A binder to this site on a DUF2188 domain-containing protein from Gammaproteobacteria faces a chemically mixed surface. Acidic and basic side chains lie among aromatic rings and exposed backbone, so the binder must cover nonpolar patches while compensating polar groups for the water they lose.

The target sequence was: MKASQTYQCIVKFDGAGFWTNTIQKQRATCTWSDKVAASRLAERLFGEDNAYITRMPAQAGDHEKRVESRWELSCGNPKEVACDG

The starting binder, a nanobody, was: EVQLVESGGGLVQPGGSLRLSCAASGFKGRLREMSWVRQAPGKGLEWVAVILGRNGITDYVDSVKGRFTISRDNAKKSLYLQMNSLRAEDTAVYYCARIDVSDEDDPDDGIDVRGQGTLVTVSS

Co-folded model of the target and the binder:
């Protein structure tokens, strides 16, 4: 049995919007919400019906590096093809 | 011929409540990422609330958190905004909108489709 795929996502703000890191050659943005940026990336990776995000604790140095938030992106239905990734 | 039609606006006293509705037609499949935006007199558009994902992930502009609730009914192709504890500052034309998620490399979210709006006036 394979473990469910998860990814660690970091969202930064650059003065114009929120940006995720790149995962599987994809990233996502949102003009006004870090949570939405992370959600959009999860949906691109797993499909809208399977994408979940969980806010992760801040880490030391996040403020200095302009990290707004950290998220775990996960697939909620391992039977779907997108979750086998 | 995708259309969005807002309703439920009106005149309400401070502290009052209103529920806005948005009826979508011409959409294929589920309502995906959807937003409420508003435009106060003489001001630009302000994002108010967004709902996305199967589990209904939501976010709100800080000024309405705890007072407004966005919801979605995909079977009826409808989007809602429950507005409680209304304040004079909430006076605006409210629009239901489908978001045109921009290029992955440019955080320039656009509105793909919106309705004509519904006016909410909060006044004594």
């Amino acid at each position: 049995m394979k473990a469910s795929q998860t990814y660690q996502c970091i969202v930064k703000f650059d003065g114009a919007g929120f940006w995720t890191n790149t995962i599987q050659k994809q990233r996502a943005t949102c003009t006004w919400s870090d949570k939405v940026a992370a959600s959009r990336l999860a949906e691109r990776l797993f499909g809208e019906d399977n994408a979940y995000i969980t806010r992760m604790p801040a880490q030391a140095g996040d403020h200095e590096k302009r990290v707004e938030s950290r998220w775990e992106l996960s697939c909620g239905n391992p039977k779907e093809v997108a979750c086998d990734g | 011929e995708v259309q969005l039609v807002e309703s439920g606006g009106g005149l309400v006293q401070p502290g009052g409540s209103l529920r806005l509705s948005c009826a979508a037609s011409g959409f294929k499949g589920r309502l995906r990422e959807m937003s409420w935006v508003r435009q106060a007199p003489g001001k630009g558009l302000e994002w108010v609330a967004v709902i996305l994902g199967r589990n209904g992930i939501t976010d709100y502009v800080d000024s309405v958190k705890g007072r407004f609730t966005i919801s979605r009914d995909n079977a009826k192709k409808s989007l809602y905004l429950q507005m409680n504890s209304l304040r004079a500052e909430d006076t605006a034309v409210y629009y239901c909108a489908r978001i045109d998620v921009s290029d992955e490399d440019d955080p320039d979210d656009g509105i793909d489709v919106r309705g004509q709006g519904t006016l909410v006036t909060v006044s004594s």

Residues are numbered sequentially along each chain, not by an antibody scheme. All structures and effects were computed by modelling the interface, and none was measured. Each candidate was made by changing the running best, initially the starting binder, and was compared with it.

## Candidate 1: position 109

Asp109→Gln in CDR3 was predicted to be damaging. The aspartate had formed hydrogen bonds with target Thr31 and a salt bridge with target Arg40, whereas the variant could not be placed reliably. A neutral amide probably could not replace that charge pairing.

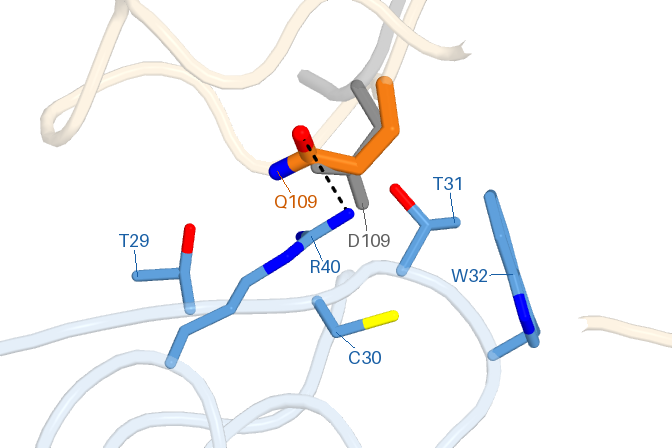
Asp109→Gln is shown near target Thr31, Trp32 and Arg40, with the old side chain gray, the new one orange and target residues blue. Throughout, dashed lines are the polar contacts of just the one model drawn; some don't hold up in repeat predictions, and the text doesn't count them.

## Candidate 2: position 32

Arg32→Lys in CDR1 was predicted to be tolerated, but was not adopted. Arginine had rested against target Glu48 in a salt bridge, while lysine only grazed it. A nearby positive charge may have been sufficient without close pairing.

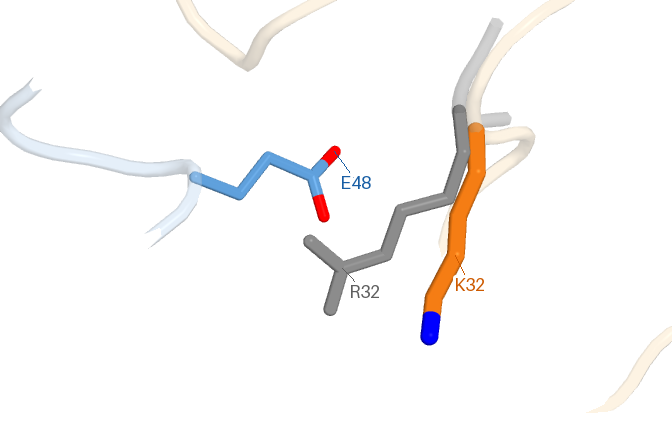
Arg32→Lys is shown with target Glu48.

## Candidate 3: position 107

With Pro107→Tyr in CDR3, predicted affinity rose, and the candidate became the running best. Proline had lain against target Gly17, Trp19 and Thr29, with a backbone hydrogen bond to Thr31. Tyrosine covered target Asp14, Ala16, Gly17, Thr29 and Thr31 and hydrogen-bonded to Asp14, suggesting that a long ring with a polar tip suited this loop surface. Binder Val101 also gained a backbone hydrogen bond to target Arg44.

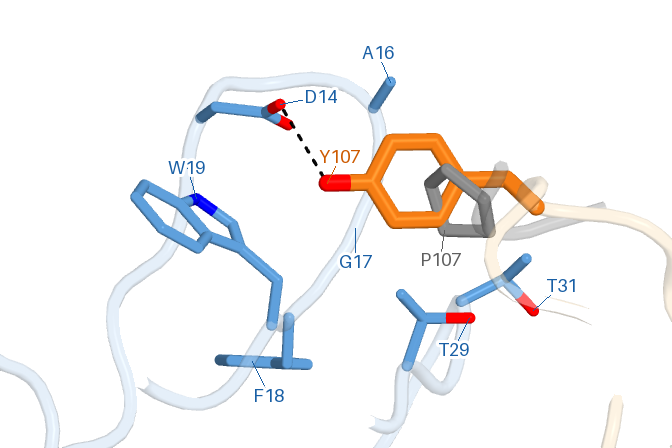
Pro107→Tyr appears among target Asp14, Ala16, Gly17, Trp19, Thr29 and Thr31.

## Candidate 4: position 32

The predicted effect of Arg32→Asn was negative. The model gave no dependable arrangement once the salt bridge to target Glu48 was removed. Unlike lysine, asparagine is short and neutral, which may explain their different outcomes.

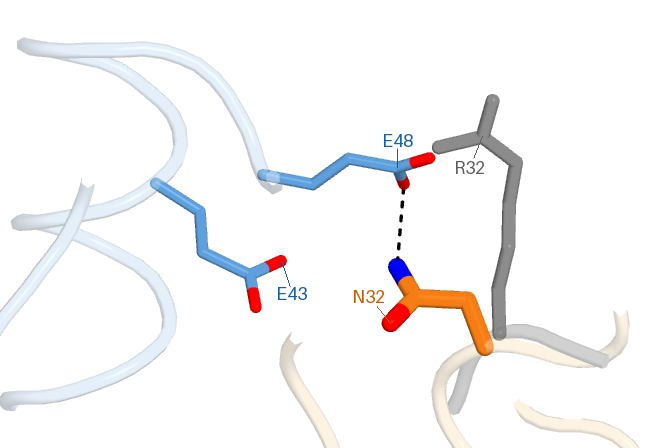
Arg32→Asn is drawn beside target Glu43 and Glu48.

## Candidate 5: position 50

Val50→Lys in CDR2 was predicted to be severely damaging. Valine had packed against target Trp32 and Val36, and the variant's placement was uncertain. Burying a charge against this hydrophobic patch would probably carry a high desolvation cost.

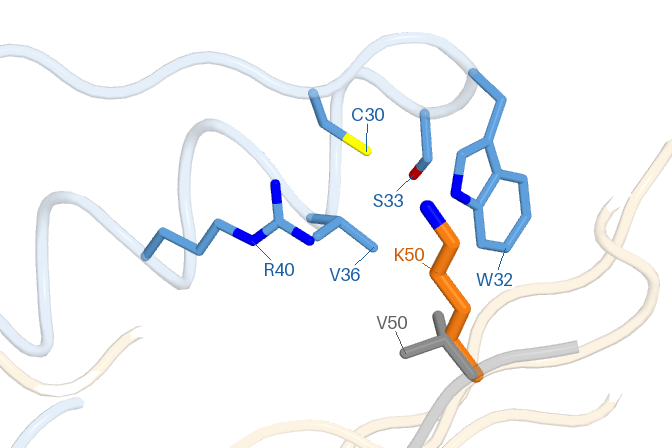
Val50→Lys, laid onto the earlier design's pose, is shown near target Trp32, Val36 and Arg40.

## Candidate 6: position 57

Ile57→His in CDR2 caused a steep fall in predicted affinity. Isoleucine had leaned on target Lys35, and no clear binding mode emerged with histidine. The hydrocarbon stem of that lysine may favor an aliphatic neighbor over a polar ring.

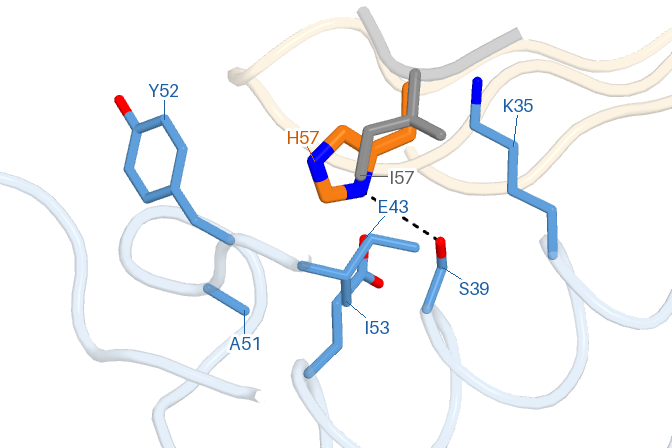
Ile57→His appears with target Lys35, Ser39 and Ile53.

## Candidate 7: position 52

For Leu52→Tyr in CDR2, the predicted effect was strongly negative. Leucine had sat against Ser39 in the target helix. The larger ring may have lacked room there, although the modelled complex was too uncertain to establish a clash.

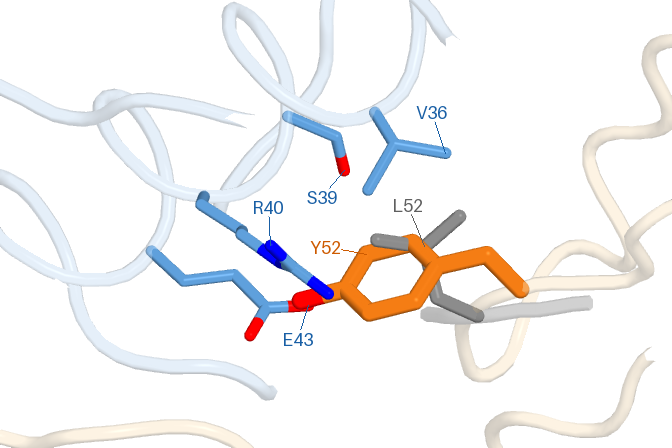
Leu52→Tyr is shown by target Val36, Ser39, Arg40 and Glu43.

## Candidate 8: position 101

Val101→Phe in CDR3 lowered predicted affinity. Valine had contacted target Arg40 and bonded through its backbone to target Arg44, while the variant yielded no trustworthy contacts. A large, wholly nonpolar ring may have been poorly accommodated beside these charged residues.

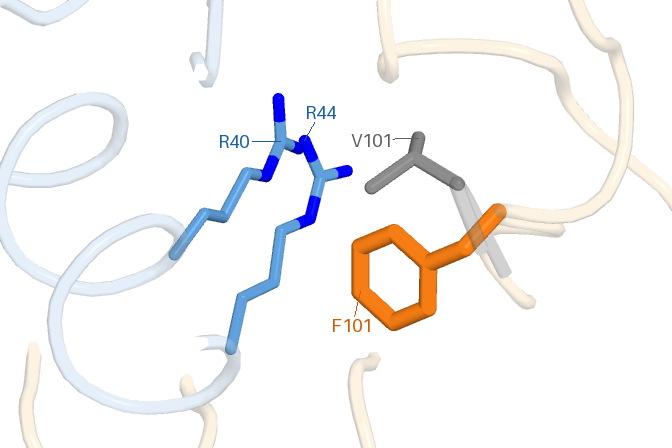
Val101→Phe is drawn with target Arg40 and Arg44.

## Candidate 9: position 32

Arg32→His was predicted to be damaging. The change removed the arginine paired with target Glu48 and left the binder's position unresolved. Histidine is mostly uncharged at neutral pH, so the result was consistent with a preference for positive charge.

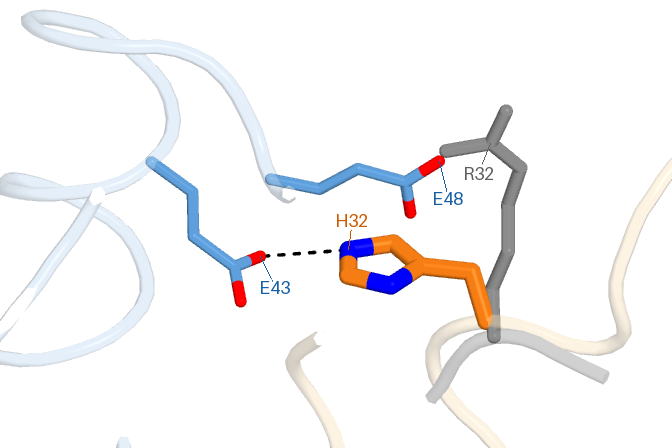
Arg32→His appears near target Glu43 and Glu48.

## Candidate 10: position 33

After Glu33→Gln in CDR1, predicted affinity fell sharply. Glutamate had formed a salt bridge with target Arg40, and the variant had no convincing fit. Because glutamine has nearly the same shape, the missing charge was the likely cause.

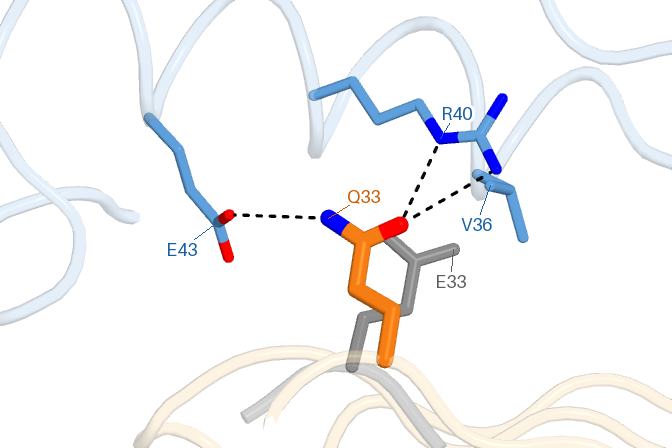
Glu33→Gln is shown with target Val36, Arg40 and Glu43.

## Candidate 11: position 57

Ile57→Tyr had a strongly negative predicted effect. No reliable arrangement replaced the one in which isoleucine met target Lys35. Together with the histidine result, this suggested that the space beside the helix did not suit rings.

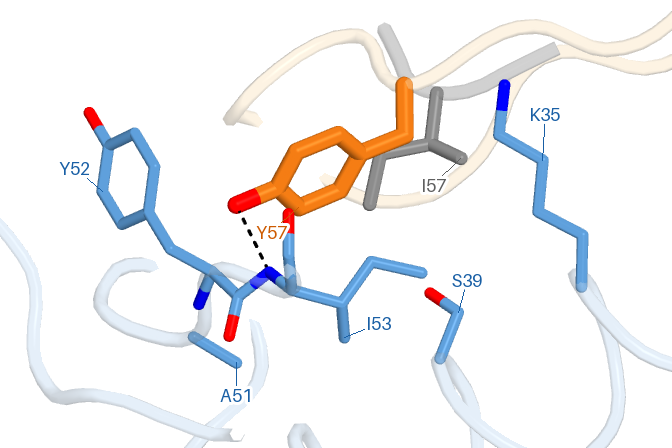
Ile57→Tyr is drawn near target Lys35, Ser39, Tyr52 and Ile53.

## Candidate 12: position 55

Asn55→Gln in CDR2 was predicted to be advantageous and was carried forward. Glutamine kept the contact with target Tyr52, reached target Ile53 and hydrogen-bonded to its backbone. The extra methylene plausibly brought the amide within range of this strand.

Elsewhere, binder Leu52 and Ile57 gained contacts with target Val36 and Ile53, respectively, and the packing of binder Asp59 shifted from target Lys35 to Ser33. Binder Arg30 lost its salt bridge to target Glu48, and binder Val101 its bond to target Arg44.

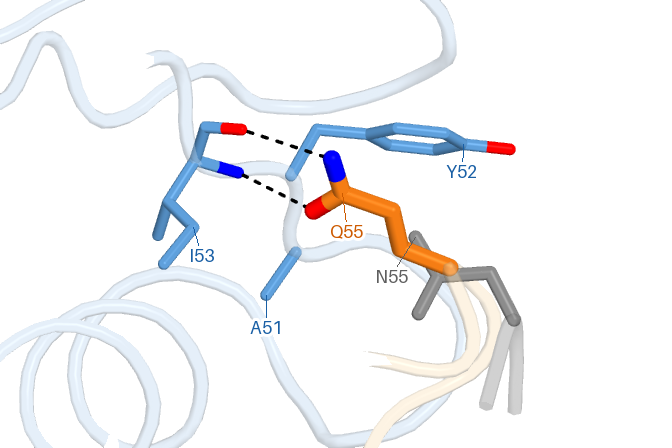
Asn55→Gln appears alongside target Ala51, Tyr52 and Ile53.

## Candidate 13: position 101

Val101→Thr left predicted affinity about the same, and the running best was retained. Threonine exchanged valine's packing against target Arg40 for side-chain and backbone hydrogen bonds to target Arg44. The gain and loss may have roughly cancelled.

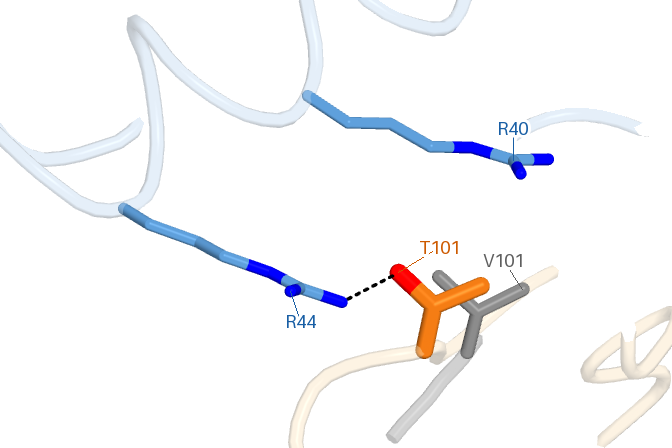
Val101→Thr is shown beside target Arg40 and Arg44.

## Candidate 14: position 101

Val101→Tyr was predicted to be tolerated, though it was not kept. Tyrosine extended the packing from target Arg40 to Ala28 and Arg44 and hydrogen-bonded to target Thr29, while other CDR3 residues also gained contacts. Given the phenylalanine result, the hydroxyl may have offset the cost of accommodating a ring.

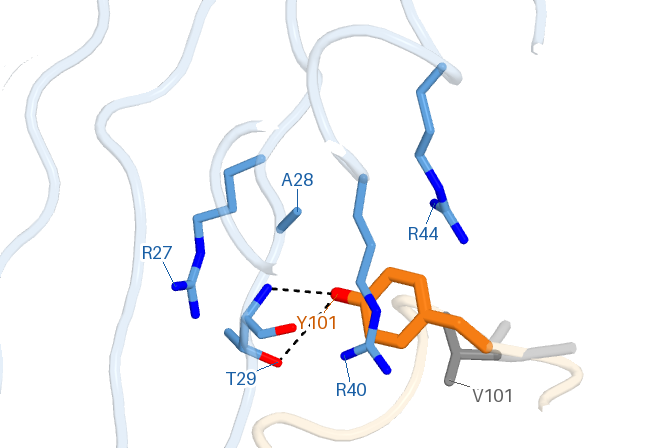
Val101→Tyr is drawn among target Ala28, Thr29, Arg40 and Arg44.

## Candidate 15: positions 57 and 104

Ile57→Val in CDR2 and Glu104→Arg in CDR3 together had a positive predicted effect, and both entered the running best. Valine kept isoleucine's contacts with target Lys35 and Ile53 and added Ser39, perhaps because a smaller branched side chain let the loop settle closer. At binder position 104, neither the outgoing glutamate nor the arginine touched the target consistently. Neither change was tested alone, so the gain could not be assigned to one.

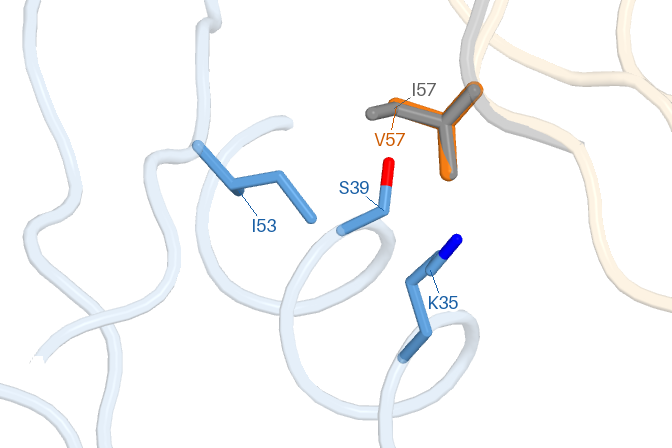
Ile57→Val appears with target Lys35, Ser39 and Ile53.

## Candidate 16: position 52

Leu52→Ser was predicted to be highly damaging. Serine still touched target Val36 but no longer reached Ser39. Binder Val50 lost contact with target Trp32, which binder Ile99 and Asp109 now met, and binder Tyr107 lost its packing against target Thr31. With tyrosine also disfavored, position 52 appeared to need a medium-sized hydrophobic side chain.

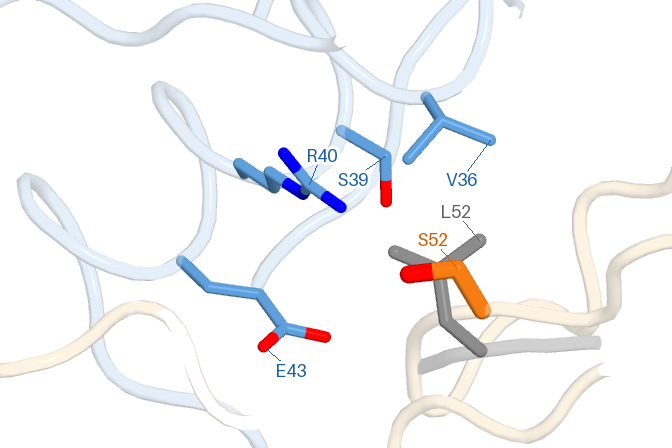
Leu52→Ser is shown near target Val36, Ser39, Arg40 and Glu43.

## Candidate 17: position 32

With Arg32→Tyr, predicted affinity fell steeply. The ring still lay against target Glu48 but could not form a salt bridge, and binder Asp106 lost contact with target Thr29. Packing alone apparently did not substitute for charge.

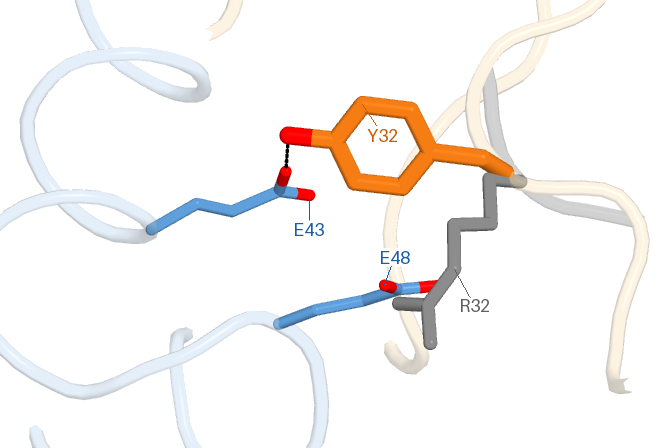
Arg32→Tyr is drawn with target Glu43 and Glu48.

## Candidate 18: positions 30 and 53

Arg30→His in CDR1 and Gly53→Gln in CDR2 together had a strongly negative predicted effect. Arginine had formed salt bridges with target Glu48 and Asp49, and the glycine backbone had bonded to target Glu43. The variant could not be positioned with confidence. Lost charge, crowding where glycine had been, or both may have been responsible.

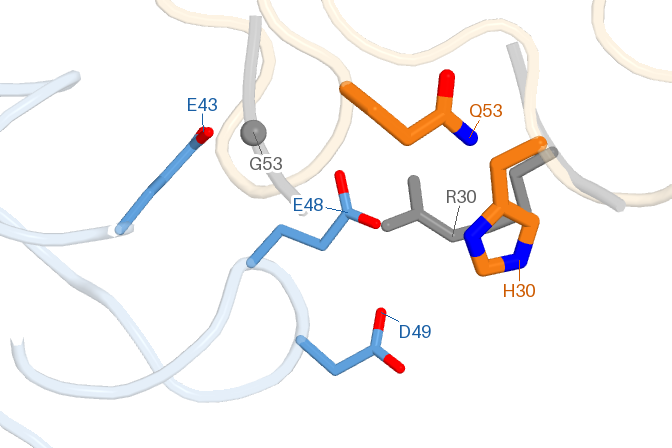
Arg30→His and Gly53→Gln appear with target Glu43, Glu48 and Asp49.

## Candidate 19: positions 33 and 54

The combination of Glu33→Arg in CDR1 and Arg54→Tyr in CDR2 was predicted to be severely damaging. The salt bridge from binder position 33 switched from target Arg40 to Glu48. Binder Tyr54 touched target Asp49 and Tyr52 but lacked arginine's hydrogen bond to the Asp49 backbone. Among other shifts, binder Gly53 lost its bond to target Glu43. Losing the Arg40 pairing was a plausible cause, given Glu33→Gln, but the two changes were not separated.

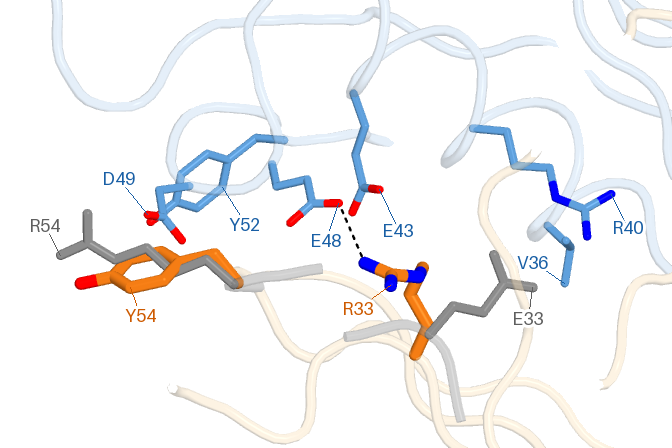
Glu33→Arg and Arg54→Tyr are shown among target Arg40, Glu43, Glu48, Asp49 and Tyr52.

## Final design

Candidate 15 was the best overall, carrying Asn55→Gln, Ile57→Val, Glu104→Arg and Pro107→Tyr. It was predicted to be far better than the starting binder, with moderate confidence in the modelled interface.

Its sequence was: EVQLVESGGGLVQPGGSLRLSCAASGFKGRLREMSWVRQAPGKGLEWVAVILGRQGVTDYVDSVKGRFTISRDNAKKSLYLQMNSLRAEDTAVYYCARIDVSDRDDYDDGIDVRGQGTLVTVSS

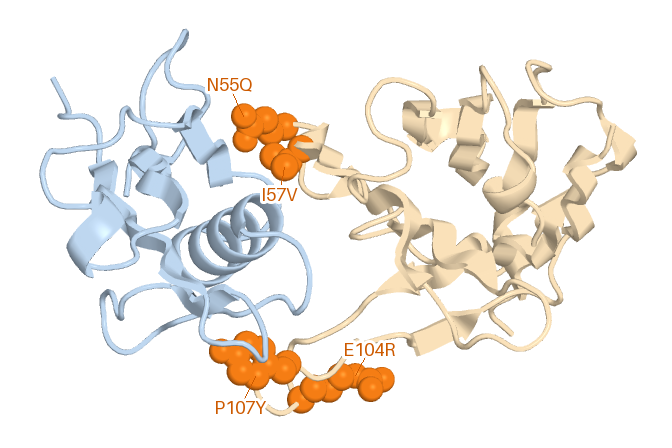
The final complex is shown with the target pale blue, the binder pale orange and side chains that differ from the start as orange spheres.

## What the predictions favored

The predictions favored matched charges: arginine or lysine at binder position 32 near target Glu48, and acidic residues at 33 and 109, both paired with target Arg40 when tested. In CDR2 they favored aliphatic side chains of suitable size, with Val50 against target Trp32, Leu52 against target Val36 and Ser39, and valine or isoleucine at 57 against target Lys35.

The individually tested gains came from longer side chains with polar ends, as binder Gln55 reached the target Ile53 backbone and binder Tyr107 reached target Asp14. Binder position 101 accepted valine, threonine or tyrosine. The predictions argued against neutral residues at 32, 33 or 109, lysine at 50, a much larger or smaller residue at 52, rings at 57 and phenylalanine at 101.